Target, an Rrf2 family transcriptional regulator from Planctomycetia: MTPYGKTAQTAIAAISRLAEMYDPVKRVKLNSAEIAENRKMPQPVVAKVLTILSQAGLVNGSPGPGGGYWLARNPEMVTLYDVVSLFERQEENVSCPFGPHYCGTGPHCPMHFDLLKVREQMISFLRGCSLARFVGWKPGQPATDSHSTRQLPILPMI

Starting binder, an antibody Fv (VH and VL): VH: EVQLLESGGGLVQPGGSLRLSCAASGFDFRSSEMGWVRQAPGKGLEWVSSISGSGLRIYYADSVKGRFTISRDNSKNTLYLQMNSLRAEDTAVYYCAKITYLGGGPQFDYWGQGTLVTVSS VL: DIQMTQSPSSLSASVGDRVTITCRASQYIELSLNWYQQKPGKAPKLLIYSLDNLQSGVPSRFSGSGSGTDFTLTISSLQPEDFATYYCQQTKNDIYTFGQGTKVEIK

The site considered is largely helical. One part comprises A56, L58 and residues between R73 and L86; the other runs from H108 to S130. Both mix hydrophobic, polar and charged side chains. Binder residues carry the prefix H: (heavy chain) or L: (light chain), and residues without a prefix belong to the target. Numbering is sequential along each chain and follows no antibody scheme. All structures and binding effects described here are computed, not measured. Each mutant is made from, and compared with, the best design so far, termed the baseline.

The starting binder is modified by H:S54T/L:L31S, and its predicted affinity falls. The mutations add a methyl group in CDR-H2 and replace a hydrophobic CDR-L1 side chain with a small polar one. Neither the starting binder nor the mutant can be placed reliably on the target, so contacts cannot explain the difference.

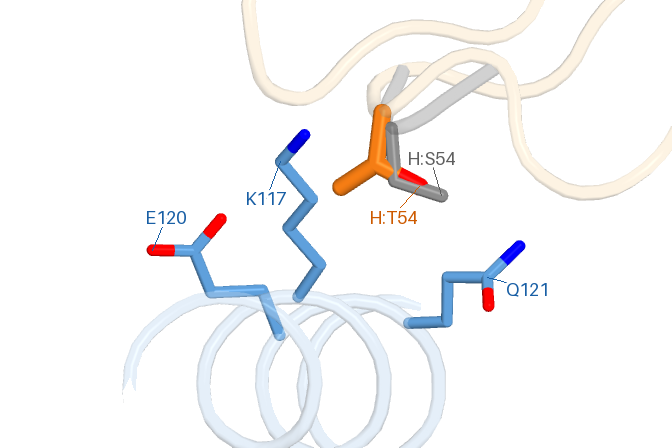
H:S54T near K117, E120 and Q121, with the old binder laid onto the new pose; in close-ups the old side chain is gray, the new one orange and target residues blue. Throughout, dashed lines are the polar contacts of just the one model drawn; the text goes by what most predictions agree on, which may be fewer bonds.

The mutant carrying H:S54H/L:N53E is predicted to underperform the baseline. It has an imidazole in CDR-H2 and an added negative charge in CDR-L2. Its placement is again uncertain, leaving no structural explanation, and the starting sequence is retained.

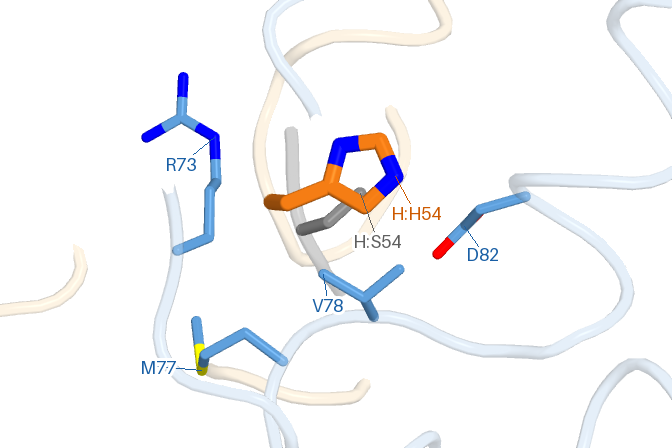
H:S54H with target residues R73, M77, V78 and D82.

Per the model, H:G53E/H:S54A/L:S50N probably impairs recognition of the target. CDR-H2 exchanges a flexible glycine for an acid and loses a hydroxyl, while CDR-L2 gains an amide. No dependable binding mode emerges, and the three effects cannot be separated.

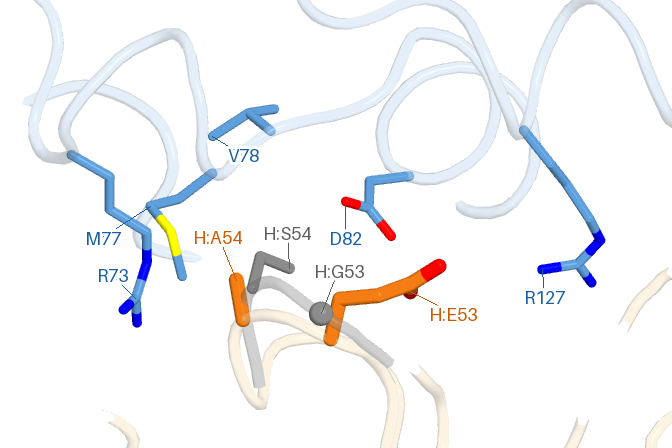
H:G53E/H:S54A with target residues R73, M77, D82 and R127.

For H:S54N/H:L56F, the prediction is a gain in affinity. The complex now adopts a well-defined arrangement, with both CDR-H2 positions at the interface. H:N54 lies against M77 and hydrogen-bonds to its backbone and to D82, while the ring of H:F56 rests on A56, L58, D82 and L86. A short polar side chain beside an aromatic ring plausibly suits this surface, where hydrogen-bonding groups border a hydrophobic patch. Neither mutation can be credited alone, and both enter the baseline.

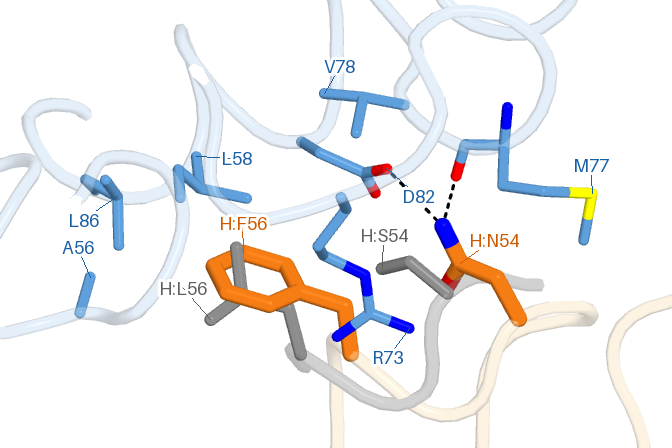
H:S54N/H:L56F with target residues A56, L58, M77, D82 and L86.

When H:Y59M is introduced, predicted affinity falls sharply. In the baseline this CDR-H2 tyrosine only grazes S85, yet with methionine the binder no longer has a reliable placement. So slight a contact does not explain the loss. The ring may support the conformation of the loop in a way that a flexible thioether cannot, and the tyrosine is kept.

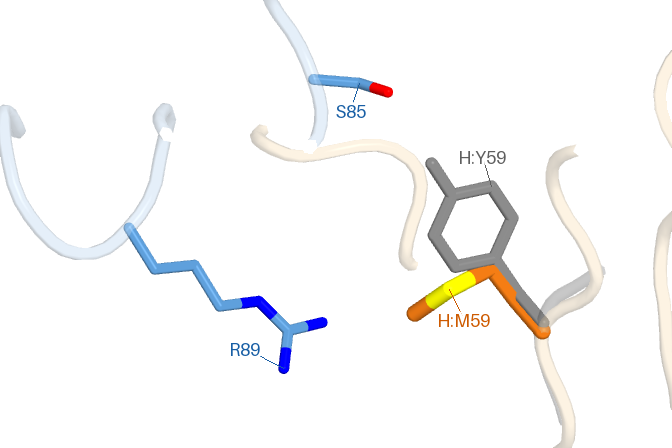
H:Y59M near S85 and R89, with the mutant laid onto the baseline pose.

The binder bearing H:N54R/L:S50N is expected to bind far less well than the baseline. H:N54 had hydrogen-bonded to the M77 backbone and D82, and L:S50 in CDR-L2 to E120; the mutant has no well-defined binding mode. Arginine may be too long to reproduce the asparagine's interactions, but both parts of the site are disturbed at once, so either mutation could be responsible.

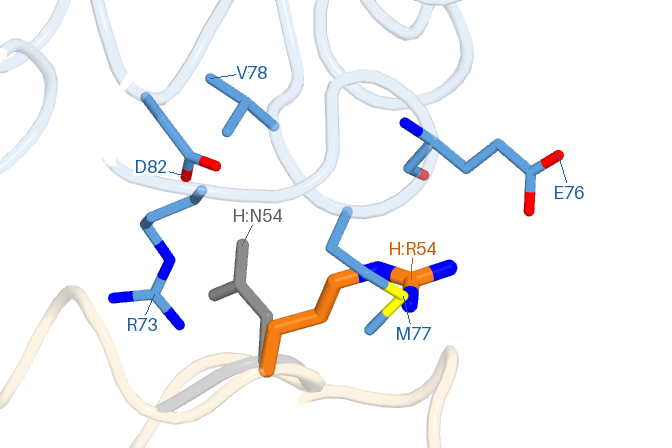
H:N54R near R73, E76, M77 and D82, with the mutant laid onto the baseline pose.

According to the model, H:Y101F probably enhances recognition. Removing the hydroxyl from this CDR-H3 residue eliminates a hydrogen bond to R127, but the ring still lies against that arginine and the backbone still bonds to S124. Elsewhere, L:S50 gains a backbone hydrogen bond to K117, and L:S67 meets F113. The hydroxyl appears dispensable, and its removal may let the Fv settle more favorably. H:F101 is carried forward.

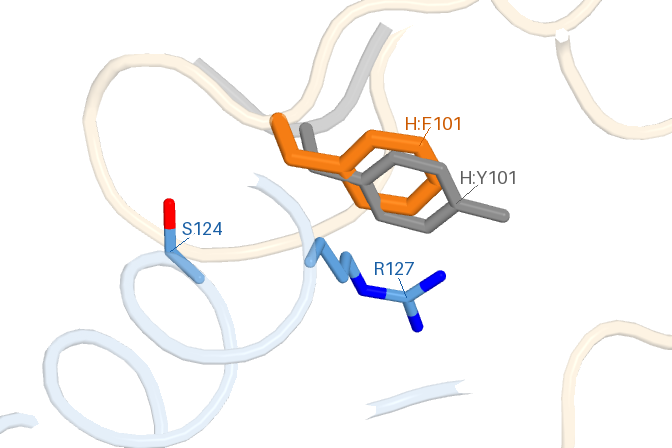
H:Y101F with target residues S124 and R127.

The computed result for H:G103P is a probable loss in affinity. The CDR-H3 glycine had made a backbone hydrogen bond to Q121, whereas proline only brushes Q121 and S124. The backbone bonds from H:F101 to S124 and from L:S50 to K117 also disappear. Proline lacks an amide hydrogen and restricts the main chain, which probably suits poorly a loop that binds through its backbone.

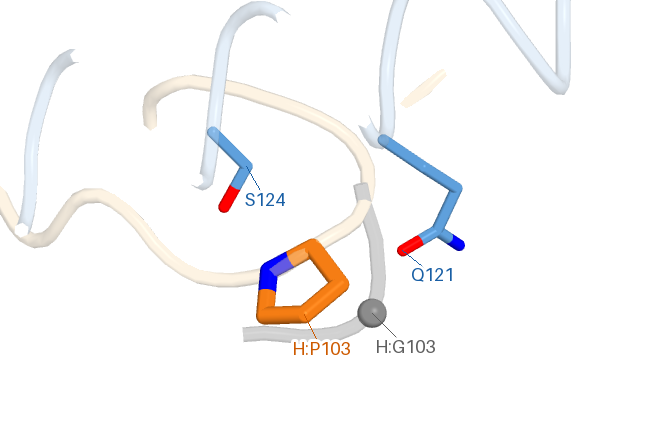
H:G103P with target residues Q121 and S124.

With H:G105N/L:Y28K, the modelled affinity declines. H:N105 in CDR-H3 contacts and hydrogen-bonds to E120, which the glycine scarcely reached. In CDR-L1, however, L:Y28 had rested against H108 and bonded to H112, and lysine keeps only a marginal contact with H108. The binder shifts, gaining hydrogen bonds from the H:N54 backbone to R73 and from L:E30 to H112, but losing the backbone bonds of H:F101 to S124, H:G103 to Q121 and L:S50 to K117. The losses apparently outweigh the gains, and neither mutation is kept.

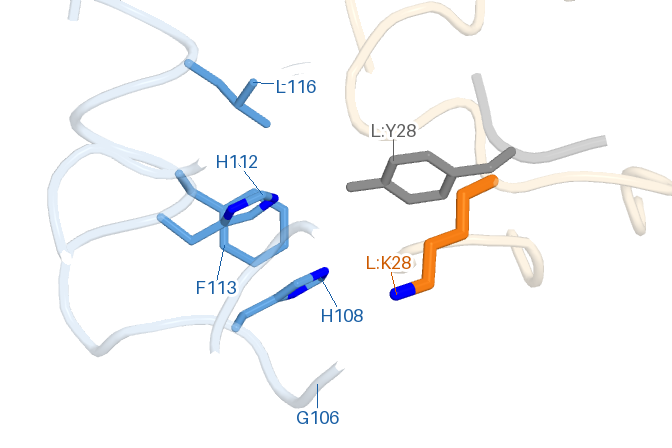
L:Y28K with target residues H108, H112, F113 and L116.

The mutant carrying H:F56Y/H:G103T is predicted to fall far short of the baseline. It cannot be positioned with confidence. H:F56 had been seated against L58, R73, D82 and L86, where an added hydroxyl may be costly to bury. The branched threonine may also hinder the backbone approach of H:G103 to Q121. Either effect, or both, could account for the result.

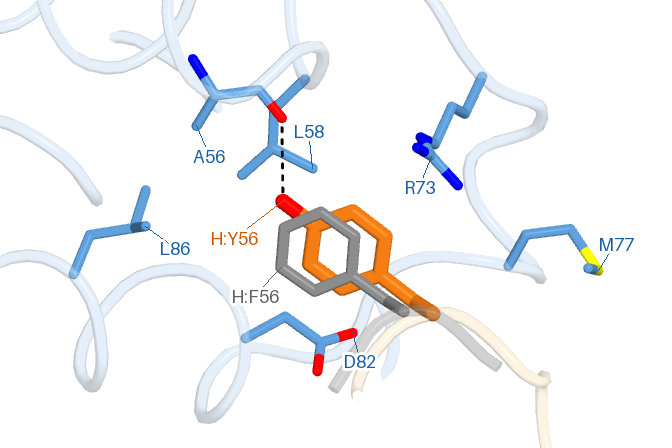
H:F56Y with target residues A56, L58, R73, D82 and L86.

Per the model, H:G53R/L:L31I/L:S32K probably improves recognition. In CDR-H2, where glycine had no stable contact, H:R53 lies along M77 and T79 and hydrogen-bonds to the R127 backbone. In CDR-L1, L:I31 keeps the leucine's contacts with L116 and K117 and adds F113 and E120, while L:K32 forms a salt bridge with E120 from a previously unengaged position.

H:F101 also gains packing against S124, and H:G105 a backbone bond to it. Against this, L:S50 loses its bonds to K117 and E120, and L:E30 comes close to the like-charged E120. Broader packing and the new charge pair plausibly outweigh these costs, although the individual contributions are unresolved. All three mutations join the baseline.

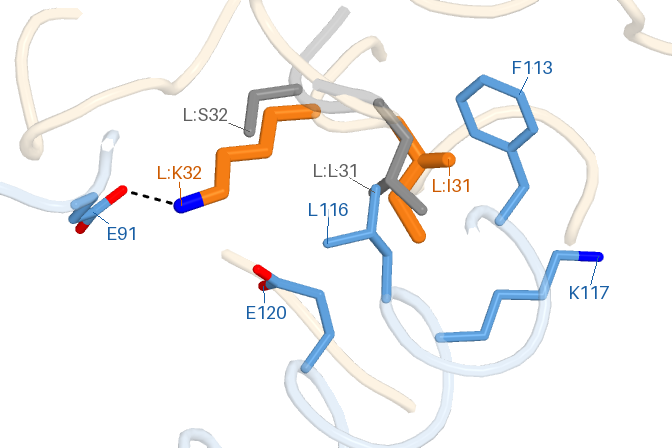
L:L31I/L:S32K with target residues F113, L116, K117 and E120.

For L:E30V/L:K32H, the prediction is a loss in affinity. Valine preserves the contact with L116 and removes the like-charge approach to E120, but gives up a salt bridge with R119. Histidine reduces the salt bridge with E120 to a hydrogen bond. The H:G105 backbone switches from S124 to E120, and L:N93 meets Q90. The CDR-L1 charge pairs together appear to be worth more than the relief of repulsion, and both are retained.

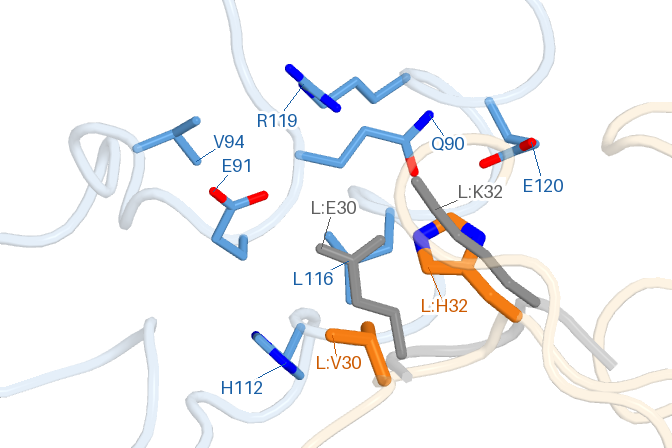
L:E30V/L:K32H with target residues Q90, L116, R119 and E120.

When CDR-H2 is modified by H:R53E/H:N54L/H:F56M, predicted affinity drops steeply. The original residues had covered M77, T79 and the patch around L58 and L86, with hydrogen bonds to the backbones of M77 and R127. The mutant reverses a charge near the acidic E76 and D82, removes a hydrogen-bonding amide and replaces a rigid ring with a flexible chain. No reliable binding mode remains, consistent with this loop acting as an anchor.

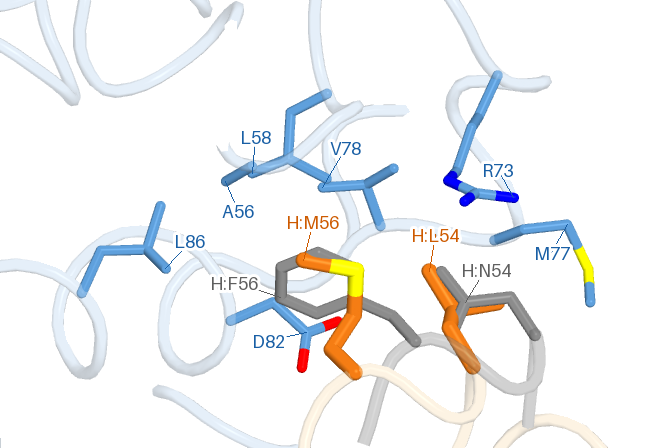
H:N54L/H:F56M with target residues A56, L58, M77, D82 and L86.

The binder bearing H:D28S is expected to roughly match the baseline. Neither aspartate nor serine at this CDR-H1 position makes a persistent contact with the target, which probably explains why removing the charge matters little. The mutation is not adopted.

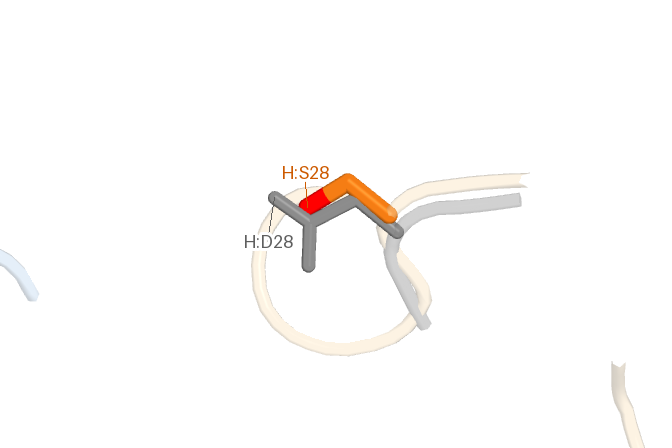
H:D28S, with no target residue close enough to be drawn.

The model indicates that H:R30S/H:F101L probably weakens recognition. Serine in CDR-H1 loses the arginine's salt bridge with E76. H:L101 maintains the backbone bond to S124 and the contact with R127, but no longer packs against S124. H:R53 also loses contact with M77, while L:D94 gains contact with Y81. The missing charge pair and the smaller hydrophobic surface are both plausible causes, and the baseline stands.

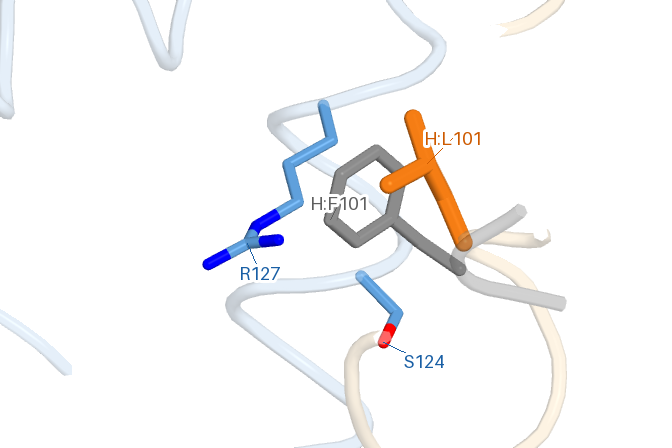
H:F101L with target residues S124 and R127.

The computed result for H:G104L/H:G105L/L:D94Y is a large loss in affinity. In the baseline, H:G104 skims E120, Q121 and S124, the H:G105 backbone bonds to S124, and L:D94 in CDR-L3 forms a salt bridge with R127. The mutant has no trustworthy placement. The leucines probably crowd a loop that runs close to the target helix, and tyrosine cannot supply the aspartate's charge, though these effects are not isolated.

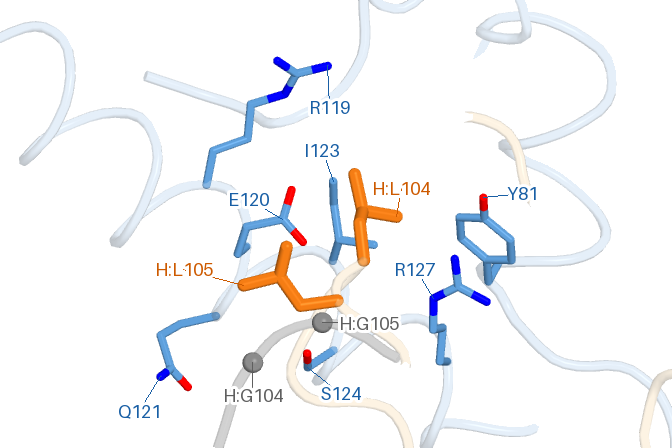
H:G104L/H:G105L near E120, Q121, S124 and R127, with the mutant laid onto the baseline pose.

On introduction of L:N53D/L:Y96A, predicted affinity rises. L:D53 in CDR-L2 forms a salt bridge with K117, where asparagine had no lasting contact. Neither tyrosine nor alanine at L:96 in CDR-L3 steadily engages the target, so any effect there is presumably indirect. H:R53 gains a hydrogen bond to the E76 backbone, and the H:G104 backbone bonds to E120 and R127. Meanwhile H:G103 and H:G105 lose their bonds to Q121 and S124, respectively, and H:F101 loses its packing against S124. The added charge pair is the most direct explanation, but the smaller L:A96 may also let CDR-H3 resettle. Both mutations are kept.

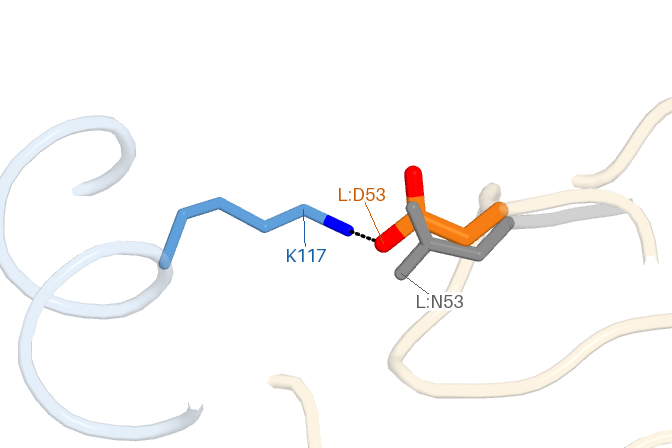
L:N53D with target residue K117.

This mutant is the best design overall, with a confidently modelled interface and far better predicted binding than the starting Fv. It carries H:G53R/H:S54N/H:L56F/H:Y101F and L:L31I/L:S32K/L:N53D/L:Y96A.

Final sequence: VH: EVQLLESGGGLVQPGGSLRLSCAASGFDFRSSEMGWVRQAPGKGLEWVSSISRNGFRIYYADSVKGRFTISRDNSKNTLYLQMNSLRAEDTAVYYCAKITFLGGGPQFDYWGQGTLVTVSS VL: DIQMTQSPSSLSASVGDRVTITCRASQYIEIKLNWYQQKPGKAPKLLIYSLDDLQSGVPSRFSGSGSGTDFTLTISSLQPEDFATYYCQQTKNDIATFGQGTKVEIK

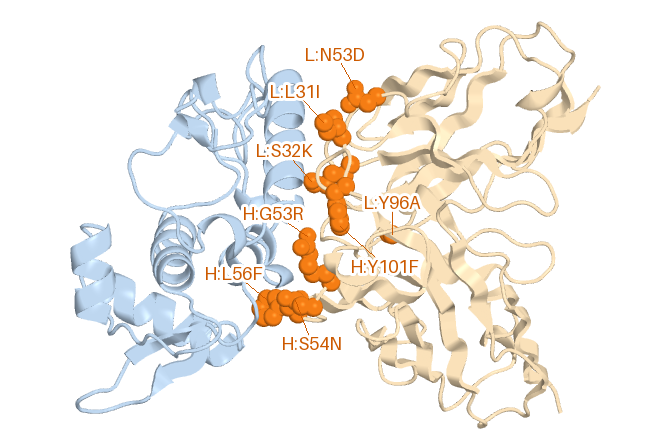
The whole final complex, with the target pale blue, the binder pale orange and side chains that differ from the start as orange spheres.

The predictions favor a binder that engages both parts of the site. On the first, they favor an aromatic ring at H:56 against A56, L58 and L86, a short amide at H:54 for the M77 backbone, and arginine at H:53 along M77 and T79. Basic residues at H:30 and H:57 complement E76 and D82. On the second, they favor phenylalanine at H:101 against R127, and glycines at H:103 to H:105 that let the CDR-H3 backbone approach the helix. The light chain supplies a branched hydrophobic residue at L:31 for F113 and L116, a tyrosine at L:28 for H112, and matched charges: L:E30 with R119, L:K32 with E120, L:D52 and L:D53 with K117, and L:D94 with R127.

The predictions disfavor proline or added bulk in the CDR-H3 glycine run, removal of the established salt bridges, and disruption of the CDR-H2 anchor, including methionine in place of the lightly contacting H:Y59. Apart from H:Y59, H:F101 and H:G103, these preferences rest on combined mutations or on modelled contacts alone, and are correspondingly less certain for any single position.